User: The target is a dinitrogenase iron-molybdenum cofactor biosynthesis protein from Thermoplasmata, and the binder is an antibody Fv.

Target sequence: MKVCIPTASDGGLEDEISEHFGRASTFTIVDLDSGETKVIRNESVHMGGKIYPPEIMAREKVDAMICKGIGVKALFRFSELGIDVYIAEGGKVREILESFKRGDLKKADTGDTCPGHRGY

Starting design: VH: EVQLVESGGGLVQPGGSLRLSCAASGFSISSGSMHWVRQAPGKGLEWVASINAVLGWTSYADSVKGRFTISADTSKNTAYLQMNSLRAEDTAVYYCARIPKGSSGSGEYKYYWGQGTLVTVSS VL: DIQMTQSPSSLSASVGDRVTITCRASQSISNNLAWYQQKPGKAPKLLIYSRFTLQSGVPSRFSGSRSGTDFTLTISSLQPEDFATYYCQQLWLTPYTFGQGTKVEIK

This is the structural model for those sequences.
């Protein structure tokens, strides 16, 4: 199972979750079975951009994305790509992933985008 | 050849303790998560605990929290389940397993179960 | 906790029959479901895991599919060695719960 967290700086388990997934400096992708961690730069900003964050995550075979907030259109795009989206309050990647695995994070859906809710 | 061999089962009185061992060969236990799963006589499968040594995570079923401790010794390539304050309802065959959570591996690793070790908790 | 509701609890079938077993998750688990076969006195054997991948050495008559939170194991033409109990397990969130099992018996 691979989980992606948009990260604020250089990425990795000790980096902080980004405030906005689309404007994150990096994406930290963790395989929760092996512990393997991959960091990719968010290069989606120029006119000739070929691929956007949801498509990048689908290419990397991400199963879940965790962010602090998400718009309805982006959430729909993740749903089309088979990527579940969860909401975190903040903190370091390592701590967020531990909470995720325990089921402590709220899954985002189109009817509810409030941060911090657990379970629907 | 991938192999998981459980040991340490037996008969124990309620309130007693046992330590189960799971010796792995043909792969490193630090390559992913190891699990304990139990099956009471005539019943279905119940997940008990898991450990990921790389991430430093352990997880437990509610029925065993505070009584059981999963651990790993990577130098011996062995996982353990310390079972304390045993109850009659803990009577089961205990399996250790390498259970699949993703498909990103090279295909070298095989997902595998041991043959199990019987724990009987009875007066 | 994610509950896995497996149906039917048992079925009787003849060699050559198409057999379908369903497992429903109480919430989304993405594609993180495994199917196991267990014969009496033996450890479970992995058949299918993440994204409907057949484990090495499992016959192609076994296949998996998904519709939302409903997961299906299909045996296209039942063989004598397929009479066993089958379990699903979700591997998305802890506790990694199993379905209650489906016993496939000879008719």
């Amino acid at each position: 199972m691979k989980v992606c967290i948009p990260t604020a700086s250089d990425g990795g388990l000790e980096d902080e979750i980004s405030e906005h997934f689309g404007r994150a400096s990096t994406f930290t992708i963790v395989d929760l079975d092996s512990g393997e961690t991959k960091v990719i730069r968010n290069e989606s900003v120029h006119m000739g951009g070929k691929i956007y964050p949801p498509e990048i995550m689908a290419r990397e075979k991400v199963d879940a994305m965790i962010c602090k907030g998400i718009g309805v259109k982006a959430l729909f795009r993740f749903s089309e790509l088979g990527i579940d989206v969860y909401i975190a309050e903040g903190g370091k990647v390592r701590e967020i992933l531990e909470s995720f695995k325990r089921g402590d994070l709220k899954k985002a859906d189109t009817g509810d985008t409030c941060p911090g809710h657990r379970g629907y | 050849e991938v192999q998981l061999v459980e040991s340490g089962g037996g008969l124990v009185q309620p309130g007693g303790s046992l330590r189960l061992s799971c010796a792995a060969s043909g792969f490193s236990i630090s390559s992913g998560s190891m699990h304990w799963v139990r099956q009471a006589p005539g019943k279905g499968l119940e997940w008990v605990a898991s450990i990921n040594a790389v991430l430093g995570w352990t997880s437990y079923a509610d029925s065993v929290k505070g009584r059981f401790t999963i651990s790993a010794d990577t130098s011996k390539n062995t996982a353990y389940l310390q079972m304390n304050s045993l109850r009659a309802e803990d009577t089961a065959v205990y399996y250790c397993a390498r259970i699949p959570k993703g498909s990103s591996g090279s295909g070298e690793y095989k997902y595998y179960w041991g043959q199990g070790t019987l724990v009987t908790v009875s007066s | 906790d994610i509950q896995m509701t497996q149906s039917p609890s048992s079925l009787s079938a003849s060699v050559g029959d198409r057999v379908t077993i369903t497992c429903r998750a109480s919430q989304s688990i993405s594609n993180n479901l495994a199917w196991y076969q267990q014969k009496p006195g033996k450890a479970p054997k992995l058949l299918i895991y993440s994204r409907f991948t057949l484990q090495s050495g499992v016959p192609s008559r076994f296949s998996g599919s998904r519709s939302g939170t409903d997961f299906t194991l299909t045996i296209s033409s039942l063989q004598p060695e397929d009479f066993a109990t089958y379990y699903c397990q979700q591997l998305w969130l802890t506790p990694y719960t199993f379905g209650q099992g489906t016993k496939v018996e000879i008719k």

What site does the antibody face?

Advisor: The site combines acidic residues (D33, D63, D84), hydrophobic ones (M1, L32, Y86, L97, F100) and K101 on a helix. All structures and binding effects described here are computed predictions, not measurements. Target residues have no prefix, while H: and L: mark the antibody's heavy and light chains, each numbered sequentially.

User: Where does the H:M34I variant land relative to the running best, our starting design?

Advisor: On par, by prediction. Neither methionine nor isoleucine keeps up a target contact at this CDR-H1 position, and methionine stays.

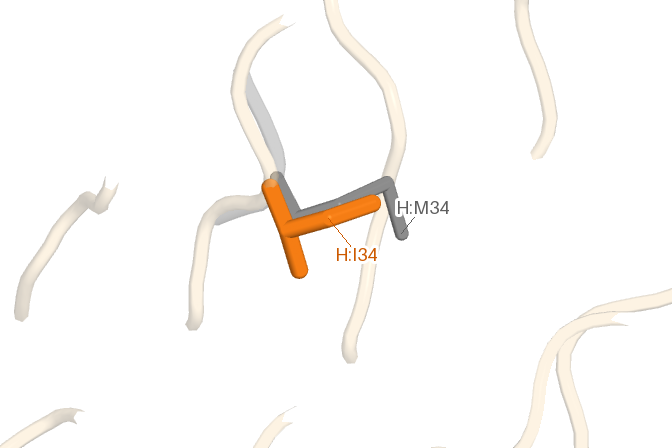
H:M34I, old side chain gray and new orange, with no target residue (blue in other close-ups) near enough to draw. Dashes in these pictures mark polar contacts in a single prediction; a bond that most other predictions lack is treated as absent in the text.

User: Gain, loss or no change from H:V54Y?

Advisor: A predicted loss. This CDR-H2 valine rests against G35, whereas the tyrosine variant cannot be placed reliably. A large ring may not fit so near the target's backbone.

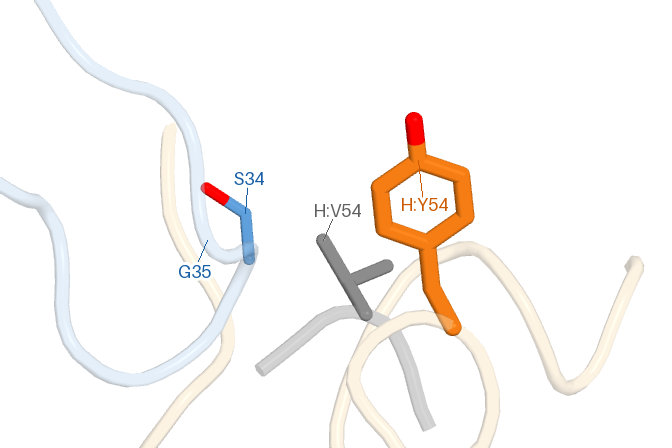
H:V54Y overlaid on the earlier pose, beside target S34 and G35.

User: If H:S104A were built, would it beat the running best at binding?

Advisor: Probably not; it is expected to fall short. The CDR-H3 serine has no lasting target contact, yet removing its hydroxyl leaves the binding mode uncertain. The contacts do not explain this.

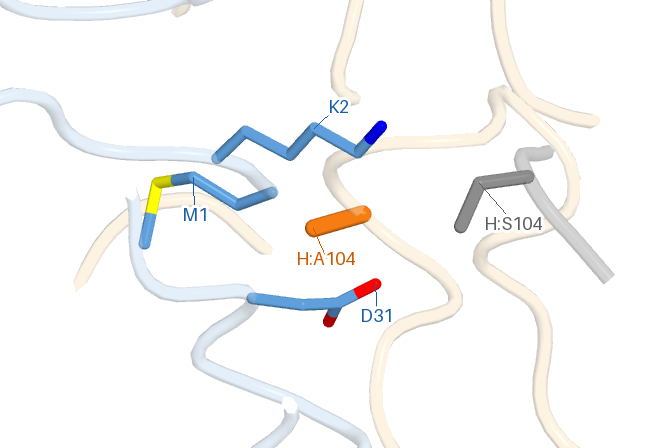
H:S104A overlaid on the earlier pose, with target M1, K2 and D31.

User: Tell me what L:S30T does to affinity.

Advisor: It lowers predicted affinity. The CDR-L1 serine only grazes D63, G82 and D84, and threonine yields no dependable pose. Its extra methyl, branching near the backbone, may fit awkwardly.

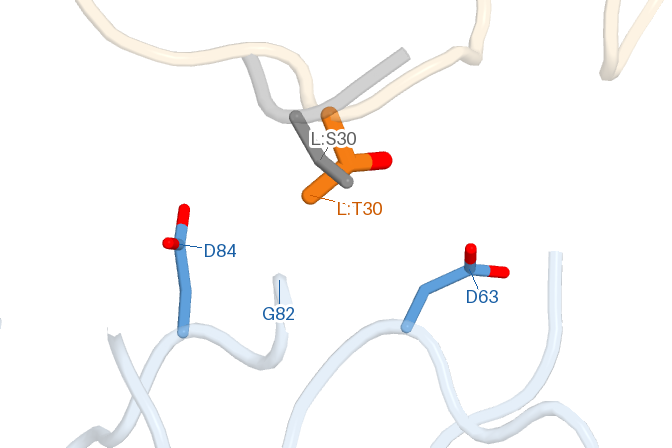
L:S30T with target D63, G82 and D84.

User: Could H:I99D cost the binder some of its grip?

Advisor: Yes, the modelled grip loosens. This CDR-H3 isoleucine brushes D33, while the aspartate variant has no clear placement. Repulsion between neighbouring carboxylates is a plausible cause.

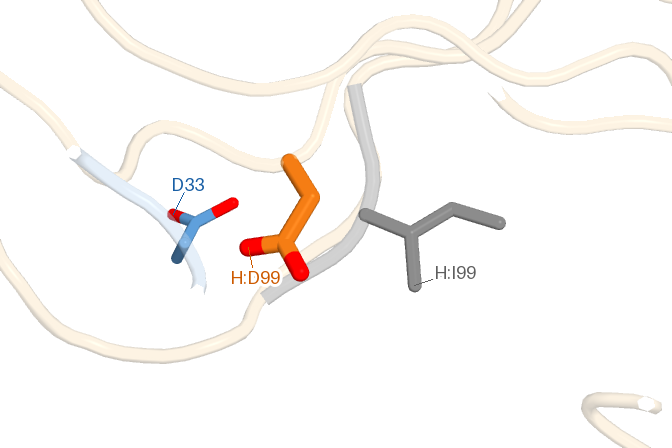
H:I99D overlaid on the earlier pose, beside target D33.

User: Assess whether L:N32Y is likely to gain or lose affinity.

Advisor: It is predicted to lose affinity. The CDR-L1 asparagine lightly touches M1 and D63, and with tyrosine the pose becomes unreliable. Light contact need not mean there is room for a ring.

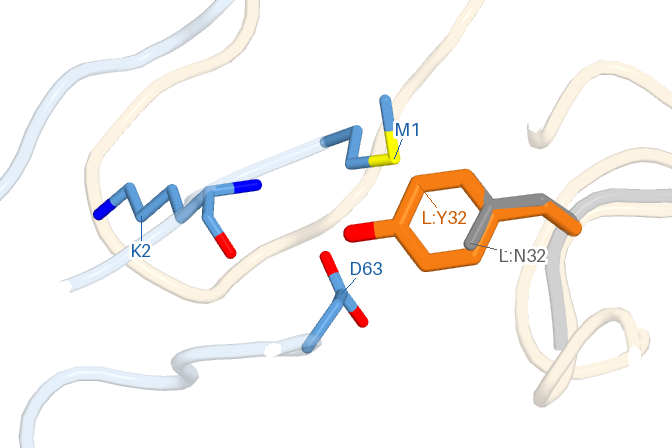
L:N32Y overlaid on the earlier pose, with target M1, K2 and D63.

User: Where does L:S30L land against the running best?

Advisor: Below it, as computed. Serine's faint contacts with D63, G82 and D84 give way to an uncertain pose. Leucine's hydrocarbon side chain probably suits this polar, acidic patch poorly.

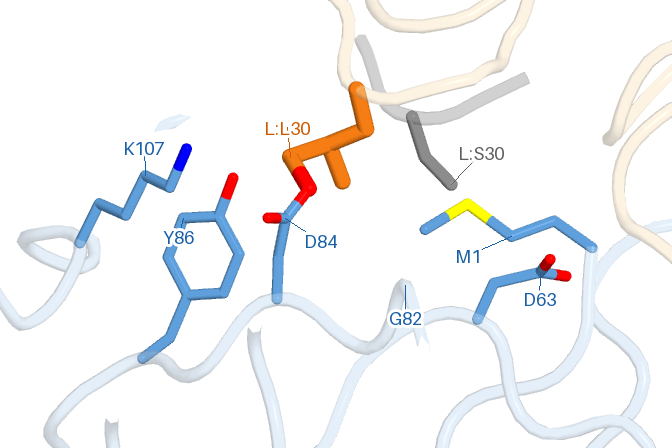
L:S30L with target residues including D63, G82 and D84.

User: Gain, loss or no change from L:N32W?

Advisor: A loss in predicted binding. Asparagine skims M1 and D63, but tryptophan gives no trustworthy arrangement. Both aromatic replacements fare worse, which suggests limited space.

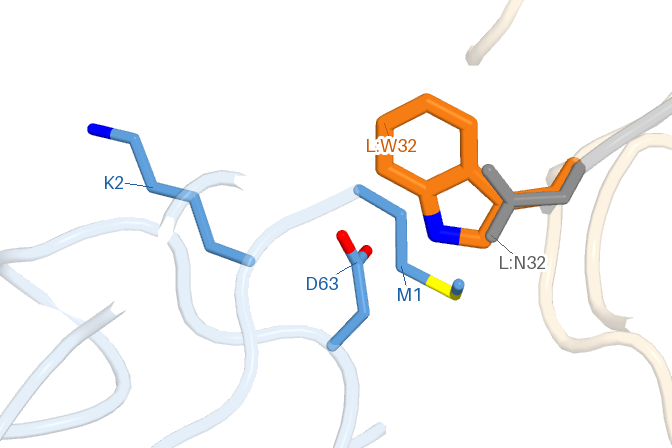
L:N32W overlaid on the earlier pose, with target M1, K2 and D63.

User: Assuming H:S33H were built, would it outbind the running best?

Advisor: Probably not; the prediction puts it behind. This CDR-H1 serine hydrogen-bonds to target D33 through its backbone, and the histidine variant cannot be positioned with confidence. The larger side chain may obstruct that close approach. The starting design remains the running best.

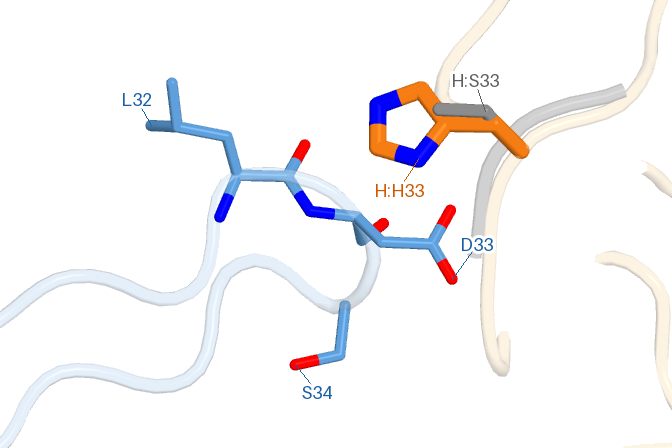
H:S33H overlaid on the earlier pose, with target L32, D33 and S34.

User: What does L:T94D do to affinity?

Advisor: It raises predicted affinity, making this the running best. The CDR-L3 threonine lies against K101 and hydrogen-bonds to its backbone. Aspartate keeps the packing and the backbone-to-backbone bond, but trades the side-chain hydrogen bond for a salt bridge with K101. That charge pairing likely supplies the gain.

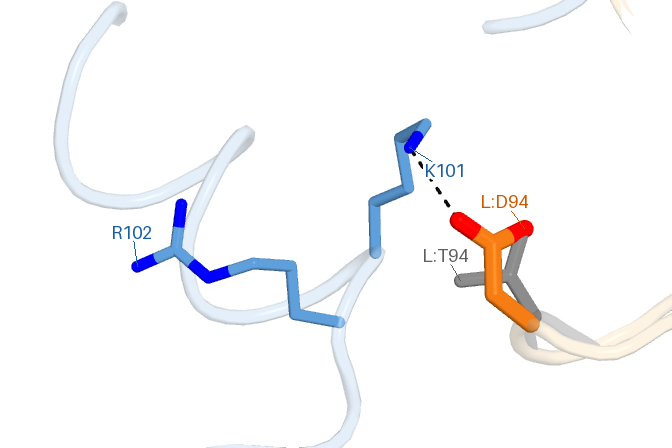
L:T94D with target K101 and R102.

User: Could adding L:S30N cost some grip?

Advisor: No, the computed grip tightens, and the change is carried forward with L:T94D. Where serine now just grazes D63 and D84, asparagine hydrogen-bonds to D84 and the backbones of D63 and G82. Its amide seems to offer reach that serine and threonine lack, and polarity that leucine lacks.

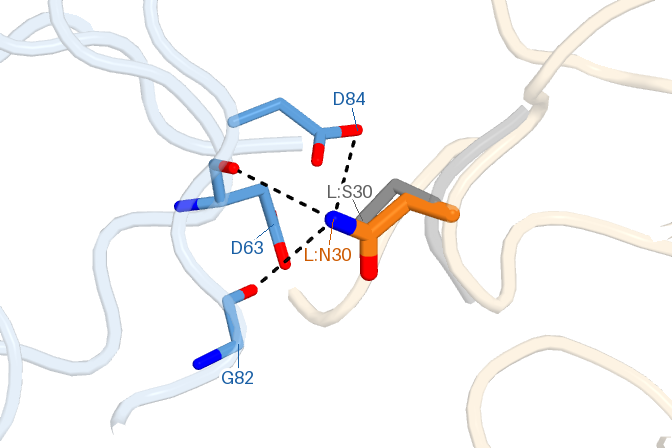
L:S30N with target D63, G82 and D84.

User: Assess whether adding H:K101S is likely to gain or lose affinity.

Advisor: A gain is expected, so the running best becomes L:T94D+L:S30N+H:K101S. The CDR-H3 lysine packs against D33 but sits near the target's own positively charged K101. Serine keeps that packing and a backbone hydrogen bond with M1, and adds a hydrogen bond to D33.

Elsewhere, H:R98 gains a salt bridge with D33 and L:S28 settles against K107, although L:D94 loses its salt bridge. Reduced repulsion and better pairing with D33 plausibly outweigh that loss.

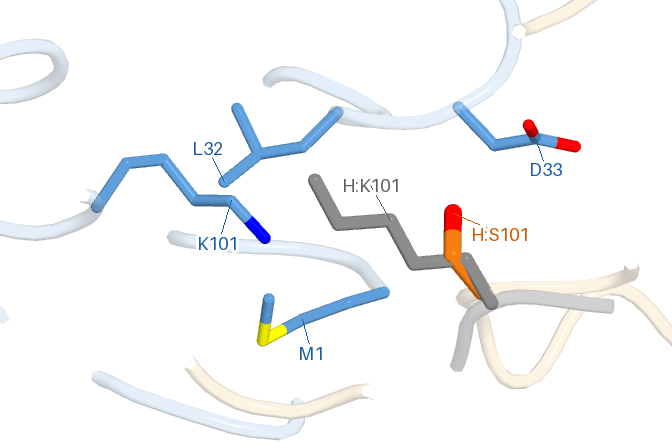
H:K101S with target M1, L32, D33 and K101.

User: Where does L:N30T land relative to that running best?

Advisor: Far below it in predicted binding. Asparagine's hydrogen bonds to D63, G82 and D84 disappear, and threonine scarcely reaches D63 and D84. L:S28 also loses its packing with K107, and L:W92 its hydrogen bond to Y86. A new backbone hydrogen bond from H:L55 to R94 apparently cannot compensate.

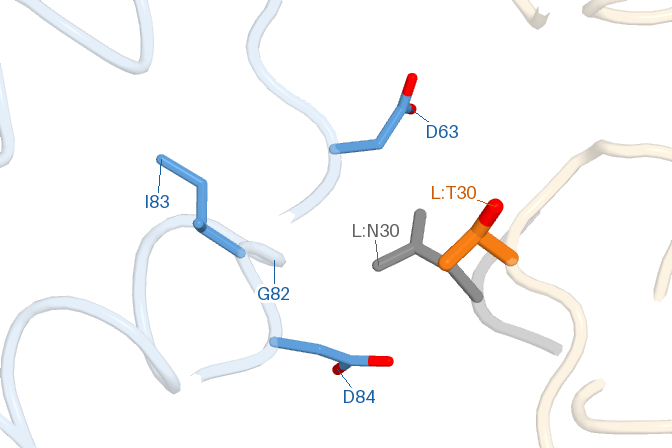
L:N30T with target D63, G82, I83 and D84.

User: Gain, loss or no change from H:K110E?

Advisor: Essentially no predicted change, so lysine stays. Neither residue steadily contacts the target from this CDR-H3 position. H:S103 loses a hydrogen bond to D63, with no evident cost overall.

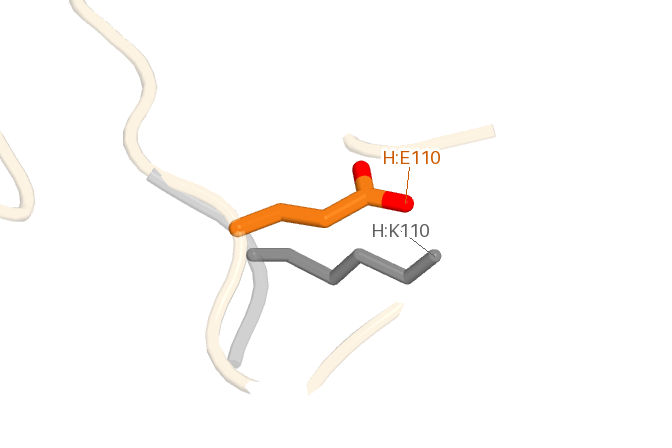
H:K110E, with no target residue near enough to draw.

User: If built, would L:W92V bind better than the running best?

Advisor: Probably not; it is predicted to fall far short. The CDR-L3 tryptophan nestles against M1, D63, A64, Y86 and F100, and hydrogen-bonds to Y86 and, through its backbone, K101. Valine leaves no convincing pose, presumably because it is too small to span that surface.

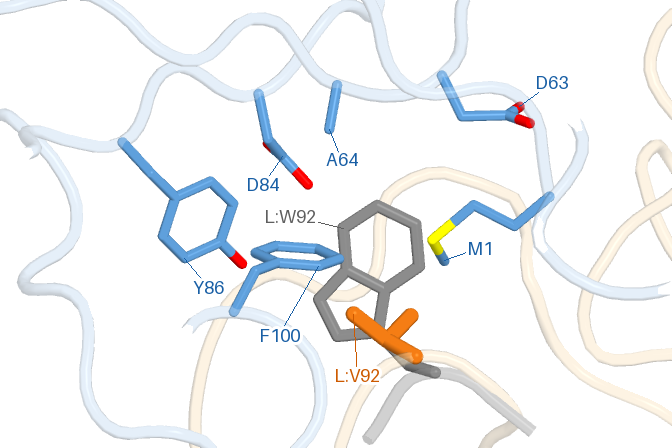
L:W92V with target M1, D63, A64, D84, Y86 and F100.

User: Tell me what H:Y109I does to affinity.

Advisor: It leaves computed affinity about the same. Neither side chain holds a target contact at this CDR-H3 position, and the running best keeps tyrosine.

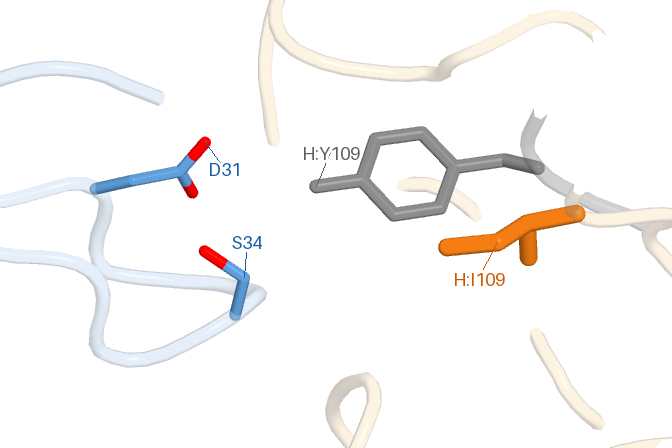
H:Y109I with target D31 and S34.

User: Could L:W92M cost the binder some grip?

Advisor: Yes, the modelled grip loosens greatly. Methionine still meets M1 and Y86, but loses tryptophan's hydrogen bonds and its packing with D63, A64 and F100. L:S28 also loses its bond to D84 and its packing with K107. As with valine, hydrophobicity alone seems no substitute for the broad indole ring.

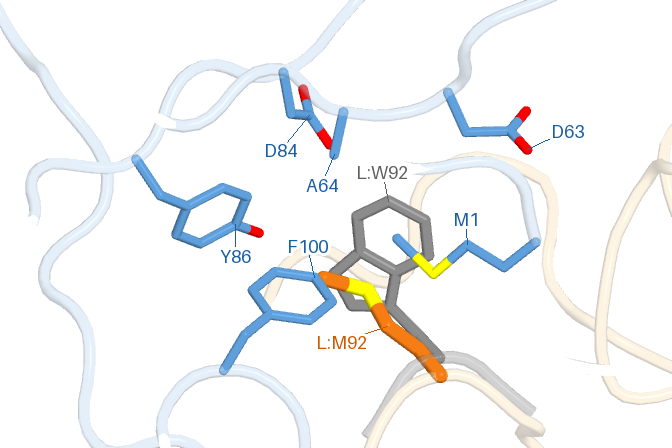
L:W92M with target M1, D63, A64, D84, Y86 and F100.

User: Which design is best overall?

Advisor: L:T94D+L:S30N+H:K101S, which is predicted to bind far better than the start, with moderate confidence in its modelled interface.

Final design: VH: EVQLVESGGGLVQPGGSLRLSCAASGFSISSGSMHWVRQAPGKGLEWVASINAVLGWTSYADSVKGRFTISADTSKNTAYLQMNSLRAEDTAVYYCARIPSGSSGSGEYKYYWGQGTLVTVSS VL: DIQMTQSPSSLSASVGDRVTITCRASQSINNNLAWYQQKPGKAPKLLIYSRFTLQSGVPSRFSGSRSGTDFTLTISSLQPEDFATYYCQQLWLDPYTFGQGTKVEIK

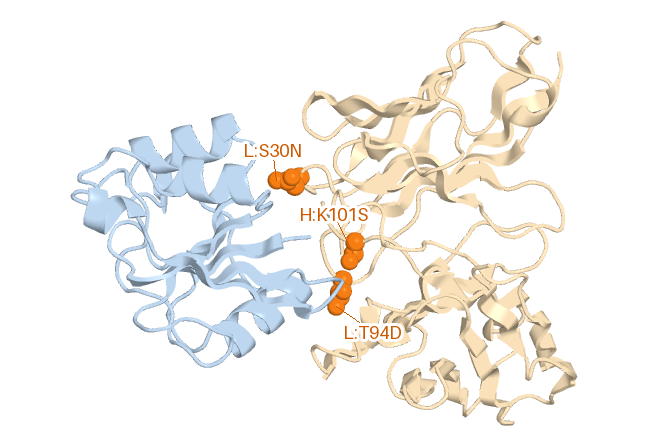
The whole final complex, target pale blue and binder pale orange, with the side chains changed by L:T94D+L:S30N+H:K101S as orange spheres.

User: What does this target want from a binder?

Advisor: The predictions favor an aromatic anchor with well-matched polar contacts around it. That means tryptophan at L:92 across M1, A64, Y86 and F100, and asparagine at L:30 to bond with D84 and the D63 and G82 backbones. They prefer small, neutral serine at H:101 beside D33, and aspartate at L:94 near target K101, though its salt bridge does not persist.

The best design also retains H:W57 against L32, L97, E98 and K101, and L:R51 paired with D63, but no variant tests either.

The predictions argue against bulky rings at H:33, H:54 and L:32, threonine or leucine at L:30, smaller hydrophobic residues at L:92 and, for unclear reasons, alanine at H:104. They also disfavor like charges near each other, whether an acid at H:99 beside D33 or a lysine at H:101 beside target K101.